The target is a dinitrogenase iron-molybdenum cofactor biosynthesis protein from Bacteroidota.

Target sequence: MKIAITAENDSLQAMVDARFGRCTYFAVYDTETKQTTFHANPAKEASHGAGPAAVQFVARLGVSRLLAREFGAKIISLLQDLNIEKQQIQPDSIETVIKNLE

Starting antibody Fv, numbered sequentially along each chain: VH: QVQLVQSGAEVKETGESLNISCKVSGNSSTDYIISWVRQMPGNGLEWMGRIYLKNGDTNYRPSFQGHVTISADKSTSTAYLQWRSLKASDTAMYYCARDRFISVGSGFLVLLTNIWGQGTMVTVSS VL: EIVMTQSPLTLPVTPGAPASISCRSSQSLFLFSGYYDLDWYLQKPGQSPQLLIYLASNRFSGVPDRFSGSGSGTDFTLKISRVEAEDVGVYYCMQEFRNMDFGQGTRLEIK

A model of the two together, with the target as the first chain:
Amino acid sequence: MKIAITAENDSLQAMVDARFGRCTYFAVYDTETKQTTFHANPAKEASHGAGPAAVQFVARLGVSRLLAREFGAKIISLLQDLNIEKQQIQPDSIETVIKNLE
Amino acid sequence: QVQLVQSGAEVKETGESLNISCKVSGNSSTDYIISWVRQMPGNGLEWMGRIYLKNGDTNYRPSFQGHVTISADKSTSTAYLQWRSLKASDTAMYYCARDRFISVGSGFLVLLTNIWGQGTMVTVSS
Amino acid sequence: EIVMTQSPLTLPVTPGAPASISCRSSQSLFLFSGYYDLDWYLQKPGQSPQLLIYLASNRFSGVPDRFSGSGSGTDFTLKISRVEAEDVGVYYCMQEFRNMDFGQGTRLEIK
């Protein structure tokens, strides 16, 4: 299973990003391989609709769970249709969030 | 102009290994998501999986998981589709294709697959 | 996985006549703001697939205006107002919410 976490930069020591759709990176943790990869968020630069664009991006990465500080109301039904479980989390480092998923 | 250039046709025997390639040319500095699509003789299109070229992150259609390996070389902007042991049922045309964000309406971003490679025919005989 | 069902699978057409191809998805393809993640491709004999229509109704650059797409939710249609000889090939609907899922293809033939 792949889990995406919003991240301020491309490091396990990064903090969870306060933004969802305009977050700087997505950290993608694979629970089977125990590997984490980082992806620059292309939706950050959207004029409009950064939330839906970010959801499209993480869905293409094969993500089934999405952890963020916040979720806009406009993406809730899209996440449901994609069968992506959302979870609101508190400020923390990516490394700590991943440890808590084990 | 961005193009996807695939390696040439392959004629192989069952049990042999194979590595075919898809090179992104014309722009070497962008992040790409590259998909592999199979078309068996006389059949439709089947998505096999994709790779994020910059970091090698992959996801597969479950039916292809463990049957093929998708990989990348970011220094050459090349994606690969690999078999450790070919079967006769691997005889097919293989396409690579690329996603990119496009702007629609008043500036919304949508991911769109709009560029395809020319295809690599793989023929496997017993 | 989203199942994409096309009909008809074979479509013989007299030159100059209209053609219509239907595509149904196993779930809604709604993205946002009236946009649906449904694309149409043409694969001409011996060629790679080429994009015709994206987001259900938008013609891709260079596609003749005799091609049009419509639909919403789970039901989508590709229309060709007057079929020409160069339109021969296999038409696929496709969605890419997560995976690429293609319809079975509709082979358009000139009779």

All structures and binding effects described here are computed rather than measured.

The first variant, VH L109F, replaces a CDR-H3 leucine that touches target Ala46 and hydrogen-bonds through its backbone to Gln56. Predicted affinity decreases, so the starting design remains the running best. The ring reaches target Glu45, but the Gln56 bond disappears, which may outweigh the added packing.

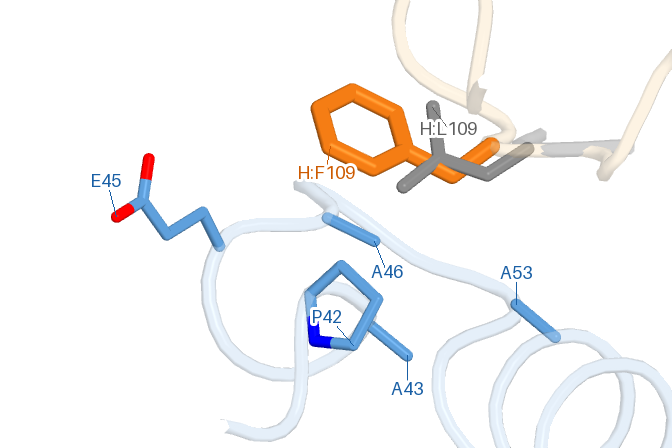
VH L109F near target Glu45 and Ala46, with the old side chain gray, the new one orange and target residues blue. These views use one predicted model apiece and draw its polar contacts as dashes; the discussion ignores those that don't recur across predictions.

VH L112Y + VL F32Y alters a leucine grazing target Arg60 and a phenylalanine resting on Pro52. The calculation disfavors the pair. Although VL Tyr32 hydrogen-bonds to target Lys74, VH Leu109 loses its Gln56 bond, a possible cost attributable to neither edit alone.

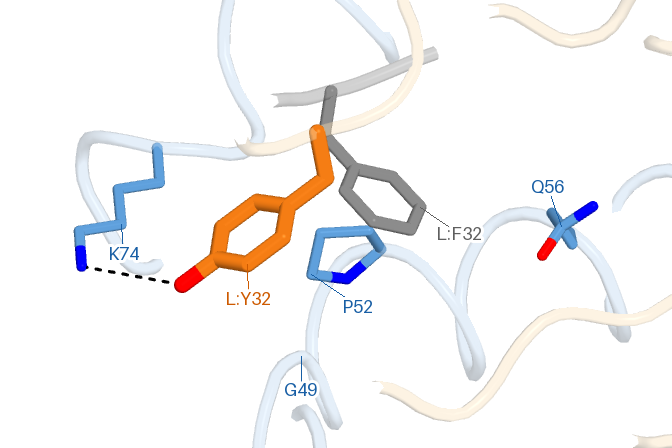
VL F32Y beside target Gly49, Pro52 and Lys74.

In VH I33F+D57L+F108Y, the original isoleucine contacts target Phe57, the aspartate salt-bridges Lys2 and hydrogen-bonds to Thr37 and His39, and the phenylalanine lies against His48 and Gly49. Predicted binding is stronger, and this becomes the running best. VH Phe33 spans target Phe57, Arg60 and Leu61, VH Leu57 meets Lys2 and Leu61, and VH Tyr108 keeps the same partners. Nonpolar packing around Leu61 plausibly repays the lost polar bonds.

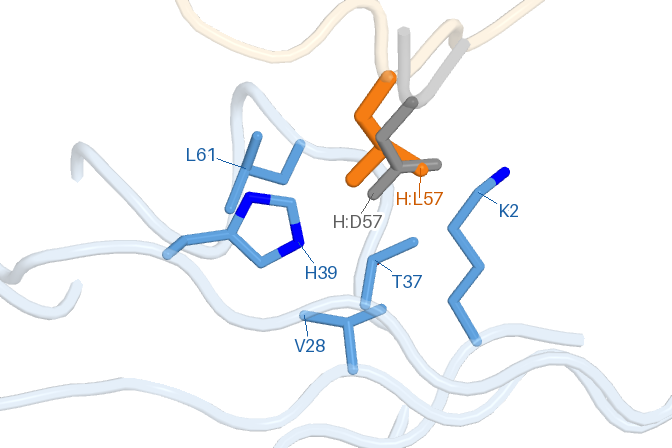
VH D57L among target Lys2, Thr37, His39 and Leu61.

VH F33A+G107Y changes that newly placed phenylalanine and a glycine skimming target Ser47 and His48. Predicted binding weakens. VH Tyr107 forms backbone bonds with both residues, but VH Ala33 has no lasting contact, suggesting that alanine leaves the hydrophobic patch underfilled.

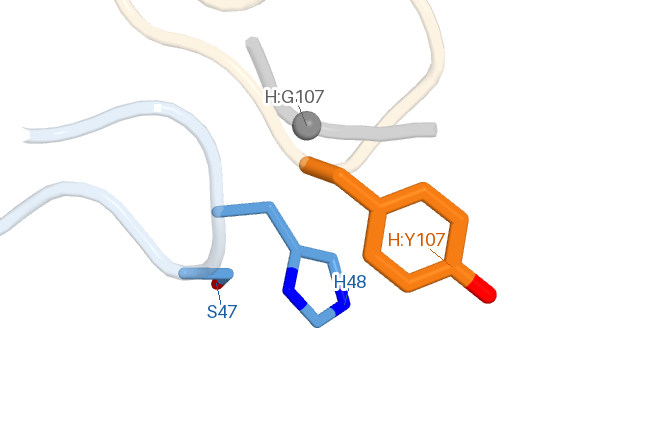
VH G107Y beside target Ser47 and His48.

VH G107R + VL E96D replaces the same glycine and shortens a glutamate salt-bridged to target Arg60. Predicted affinity falls. The bridge survives and VH Arg107 contacts target His48, but VH Ser106 and Leu109 lose backbone bonds, perhaps because CDR-H3 shifts.

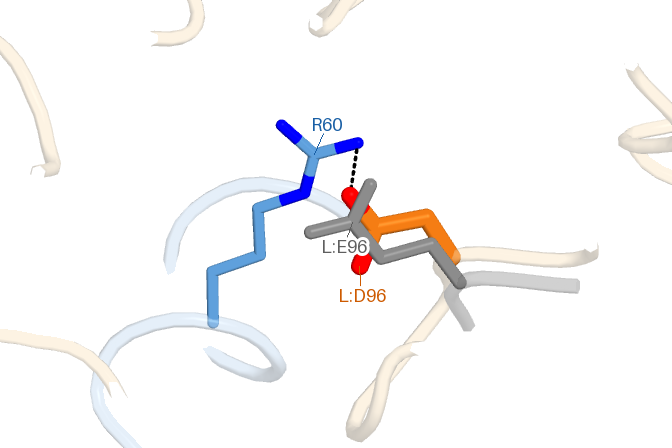
VL E96D next to target Arg60.

VH L111D puts a carboxylate where leucine lies against target Gln56 and Arg60, bonding to both through its backbone. The edit is disfavored by the calculation. Aspartate retains these contacts and adds an Arg60 salt bridge, while VH Leu109 loses its Gln56 bond. Removing water from the new charge may cost more than the bridge returns.

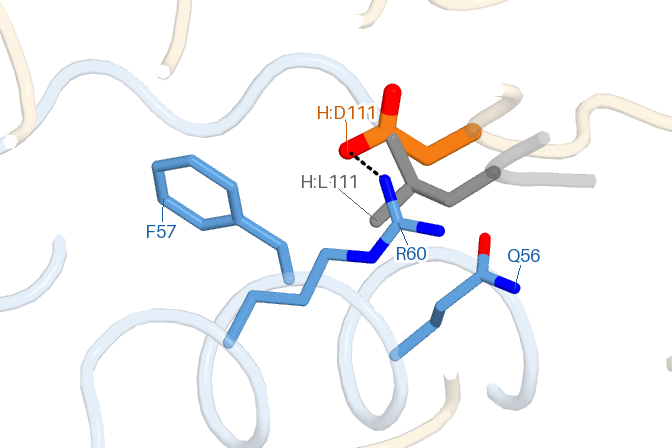
VH L111D with target Gln56, Phe57 and Arg60.

VH F33L+R50G changes the ring covering target Phe57, Arg60 and Leu61, together with an arginine close to the like-charged Arg60. Predicted affinity is about the same, and neither edit is kept. VH Leu33 misses Phe57, and VH Gly50 makes no persistent contact. Relief of charge repulsion may offset the reduced packing.

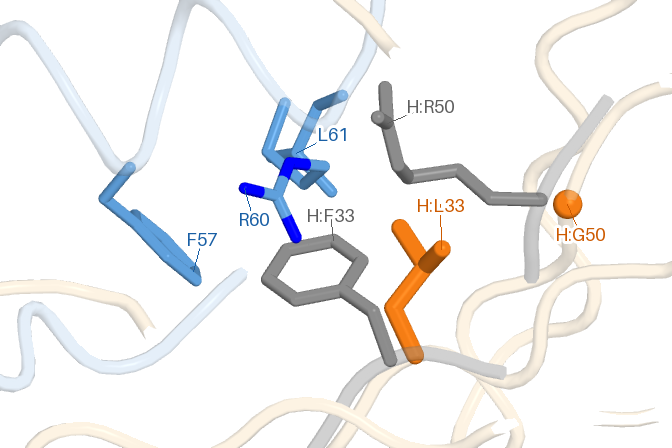
VH F33L+R50G near target Phe57, Arg60 and Leu61.

VL D37N+E96N neutralizes an aspartate without a stable target contact and the glutamate paired with target Arg60. Predicted affinity increases, and both edits join the running best. VL Asn96 gives up the salt bridge but keeps its packing and backbone bond, VL Phe97 gains a backbone bond to Arg60, and VL Asn37 remains unengaged. With VH Asp99 already pairing with Arg60, further acids may be costly to bury.

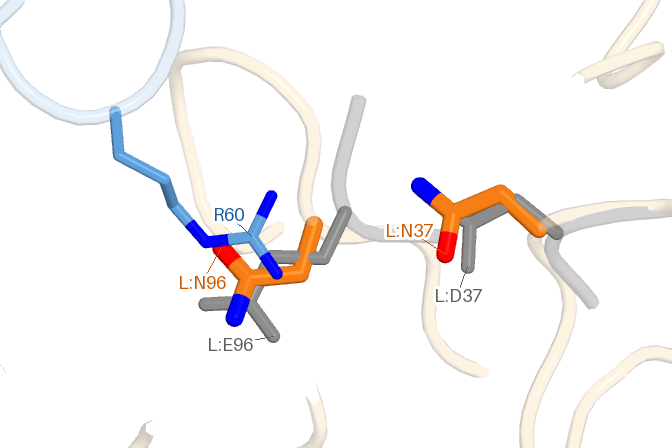
VL D37N+E96N with target Arg60.

VH F101A+G107S replaces a ring set against target Pro42, Ala53 and Phe57, and the glycine now backbone-bonded to Ser47 and His48. Predicted binding is far weaker. VH Ser107 adds a side-chain bond to His48, whereas VH Ala101 only brushes Pro42. An emptied hydrophobic site is the likeliest cause, though the edits are not separated.

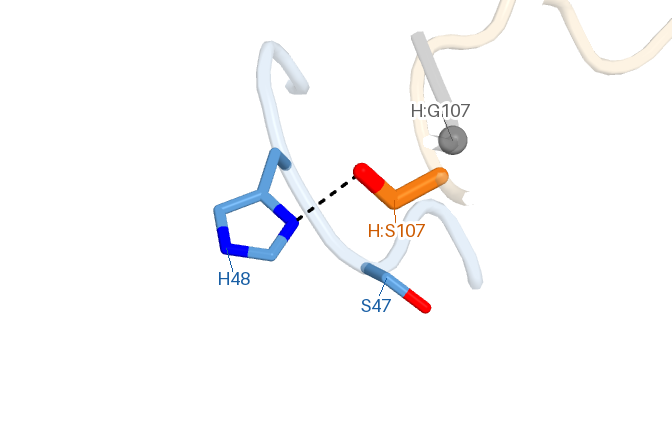
VH G107S beside target Ser47 and His48.

VH F101W+L109F + VL F32I enlarges that same ring and exchanges the leucine on target Ala46 and the phenylalanine on Pro52. The calculation disfavors this combination. VH Trp101 adds target Gln56, VH Phe109 adds Glu45, and VL Ile32 retains Pro52, but VH Leu111 loses its backbone bond to Arg60. The extra bulk may displace CDR-H3.

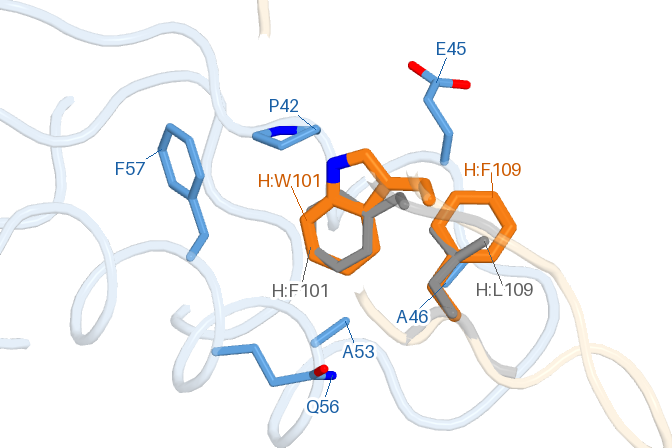
VH F101W+L109F among target Pro42, Glu45, Ala46, Gln56 and Phe57.

VH S106D changes a serine whose backbone bonds to target His48. Predicted binding is essentially unchanged, and the running best stands. Aspartate makes the same bond, which probably depends little on the side chain.

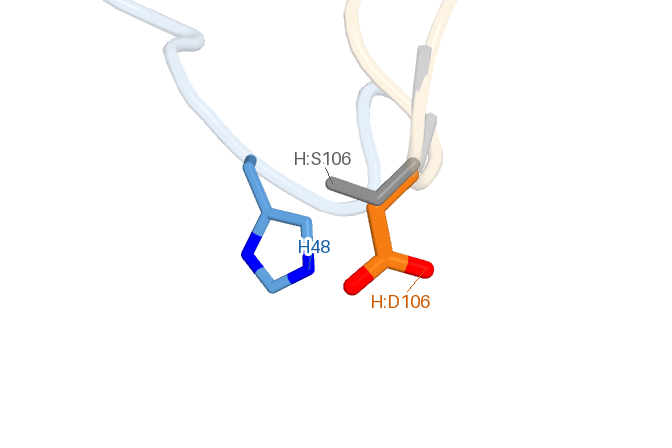
VH S106D next to target His48.

VH V110M + VL F32L+F97E alters a valine grazing target Gln56, the ring on Pro52, and another ring contacting Leu78 and Leu82. Predicted affinity decreases. The first two positions keep their partners, while VL Glu97 leaves Leu78 and bonds to Gln56 and Arg60. VH Leu109 and Leu111 lose backbone bonds to those same residues, suggesting that the carboxylate competes for them.

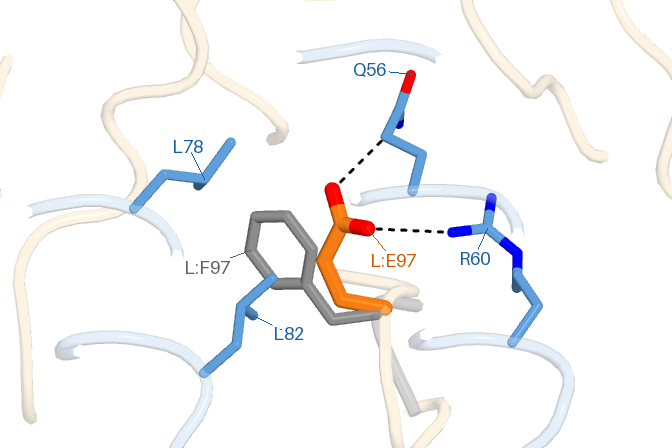
VL F97E among target Gln56, Arg60, Leu78 and Leu82.

VH F33I+L57D + VL N96E restores starting residues in place of two side chains on target Leu61 and the asparagine against Arg60. Predicted binding is weaker. The salt bridges to target Lys2 and Arg60 return, but both VH positions lose Leu61, supporting the inference that packing is worth more here than these charge pairs.

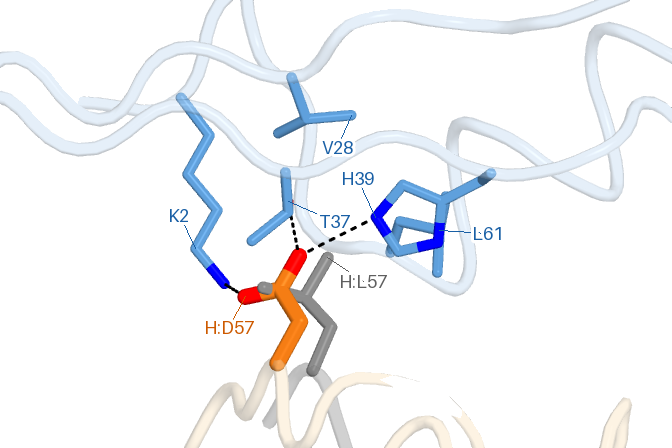
VH L57D among target Lys2, Thr37, His39 and Leu61.

VH Y108F + VL R98K changes a tyrosine on target His48 and Gly49, and an arginine that touches Gly62 and bonds to the Val63 backbone. The calculation shows little preference, so the pair is not retained. VH Phe108 contacts target Gly49 and Pro52, and VL Lys98 keeps only Gly62. New packing by VL Phe32 on His48 and Gly49 may compensate for lost bonds.

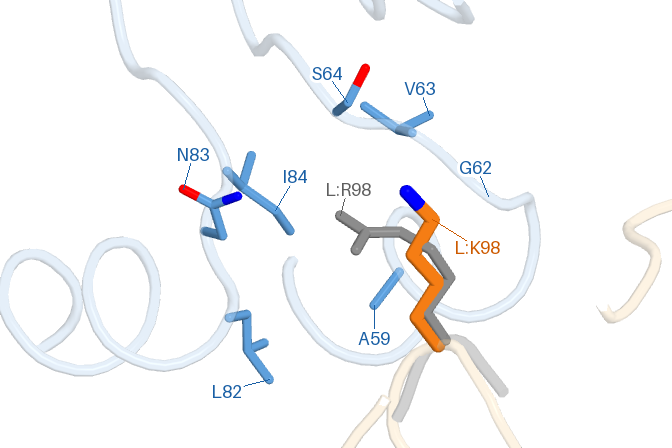
VL R98K near target Gly62, Val63 and Ser64.

VH N55T replaces a CDR-H2 asparagine hydrogen-bonded to target His39. Predicted affinity increases, making this variant the running best. Threonine preserves the bond and also rests against the histidine, while VH Leu57 gains target Val28. Its branched side chain probably suits a site offering both polar and nonpolar contact.

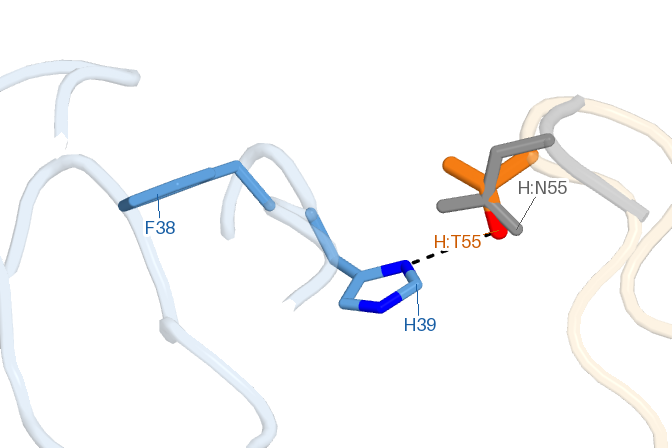
VH N55T beside target Phe38 and His39.

VL S28G removes a side chain in marginal contact with target Asp81. Predicted affinity hardly moves, and serine is retained. Glycine has no sustained target contact, consistent with a peripheral position.

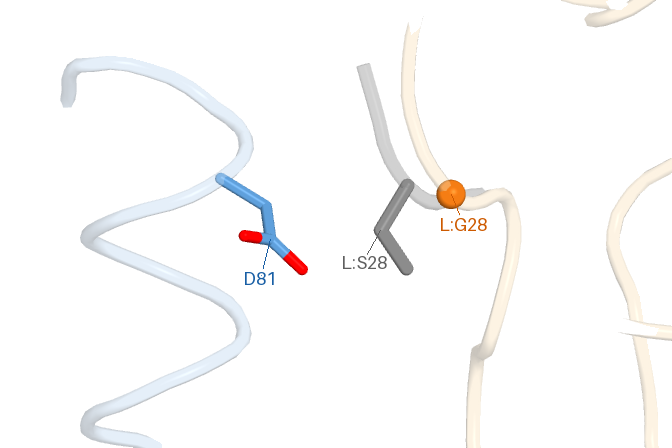
VL S28G near target Asp81.

The best design overall carries VH I33F+N55T+D57L+F108Y + VL D37N+E96N. Its predicted binding is far stronger than that of the starting design, and its interface is modelled with confidence.

Final sequence: VH: QVQLVQSGAEVKETGESLNISCKVSGNSSTDYFISWVRQMPGNGLEWMGRIYLKTGLTNYRPSFQGHVTISADKSTSTAYLQWRSLKASDTAMYYCARDRFISVGSGYLVLLTNIWGQGTMVTVSS VL: EIVMTQSPLTLPVTPGAPASISCRSSQSLFLFSGYYNLDWYLQKPGQSPQLLIYLASNRFSGVPDRFSGSGSGTDFTLKISRVEAEDVGVYYCMQNFRNMDFGQGTRLEIK

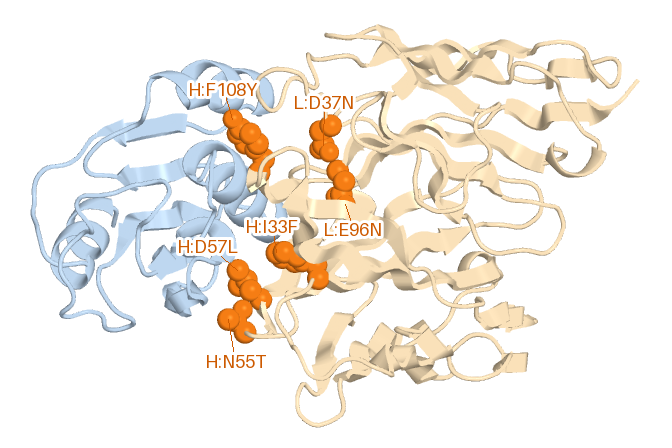
The final complex, with the target pale blue, the binder pale orange and side chains that differ from the start as orange spheres.

The predictions favor hydrophobic coverage of the target helix bearing Ala53, Phe57 and Leu61, with phenylalanines at VH 33 and 101 and leucine at VH 57, although these preferences come from combined edits. Threonine at VH 55, against target His39, is favored on its own. Target Arg60 appears best served by a salt bridge from VH Asp99 and backbone bonds from VH Leu111 and VL Asn96, with VL 37 and 96 neutral. Leucine suits VH 109, and VL Phe97 offers a nonpolar face to target Leu78 and Leu82.

The calculations disfavor variants that cut VH 33 or 101 to alanine, enlarge VH 109, or place acids at VH 111 or VL 97. Added contacts, even salt bridges, bring no predicted benefit in variants that sacrifice the CDR-H3 backbone bonds to target Gln56 or Arg60.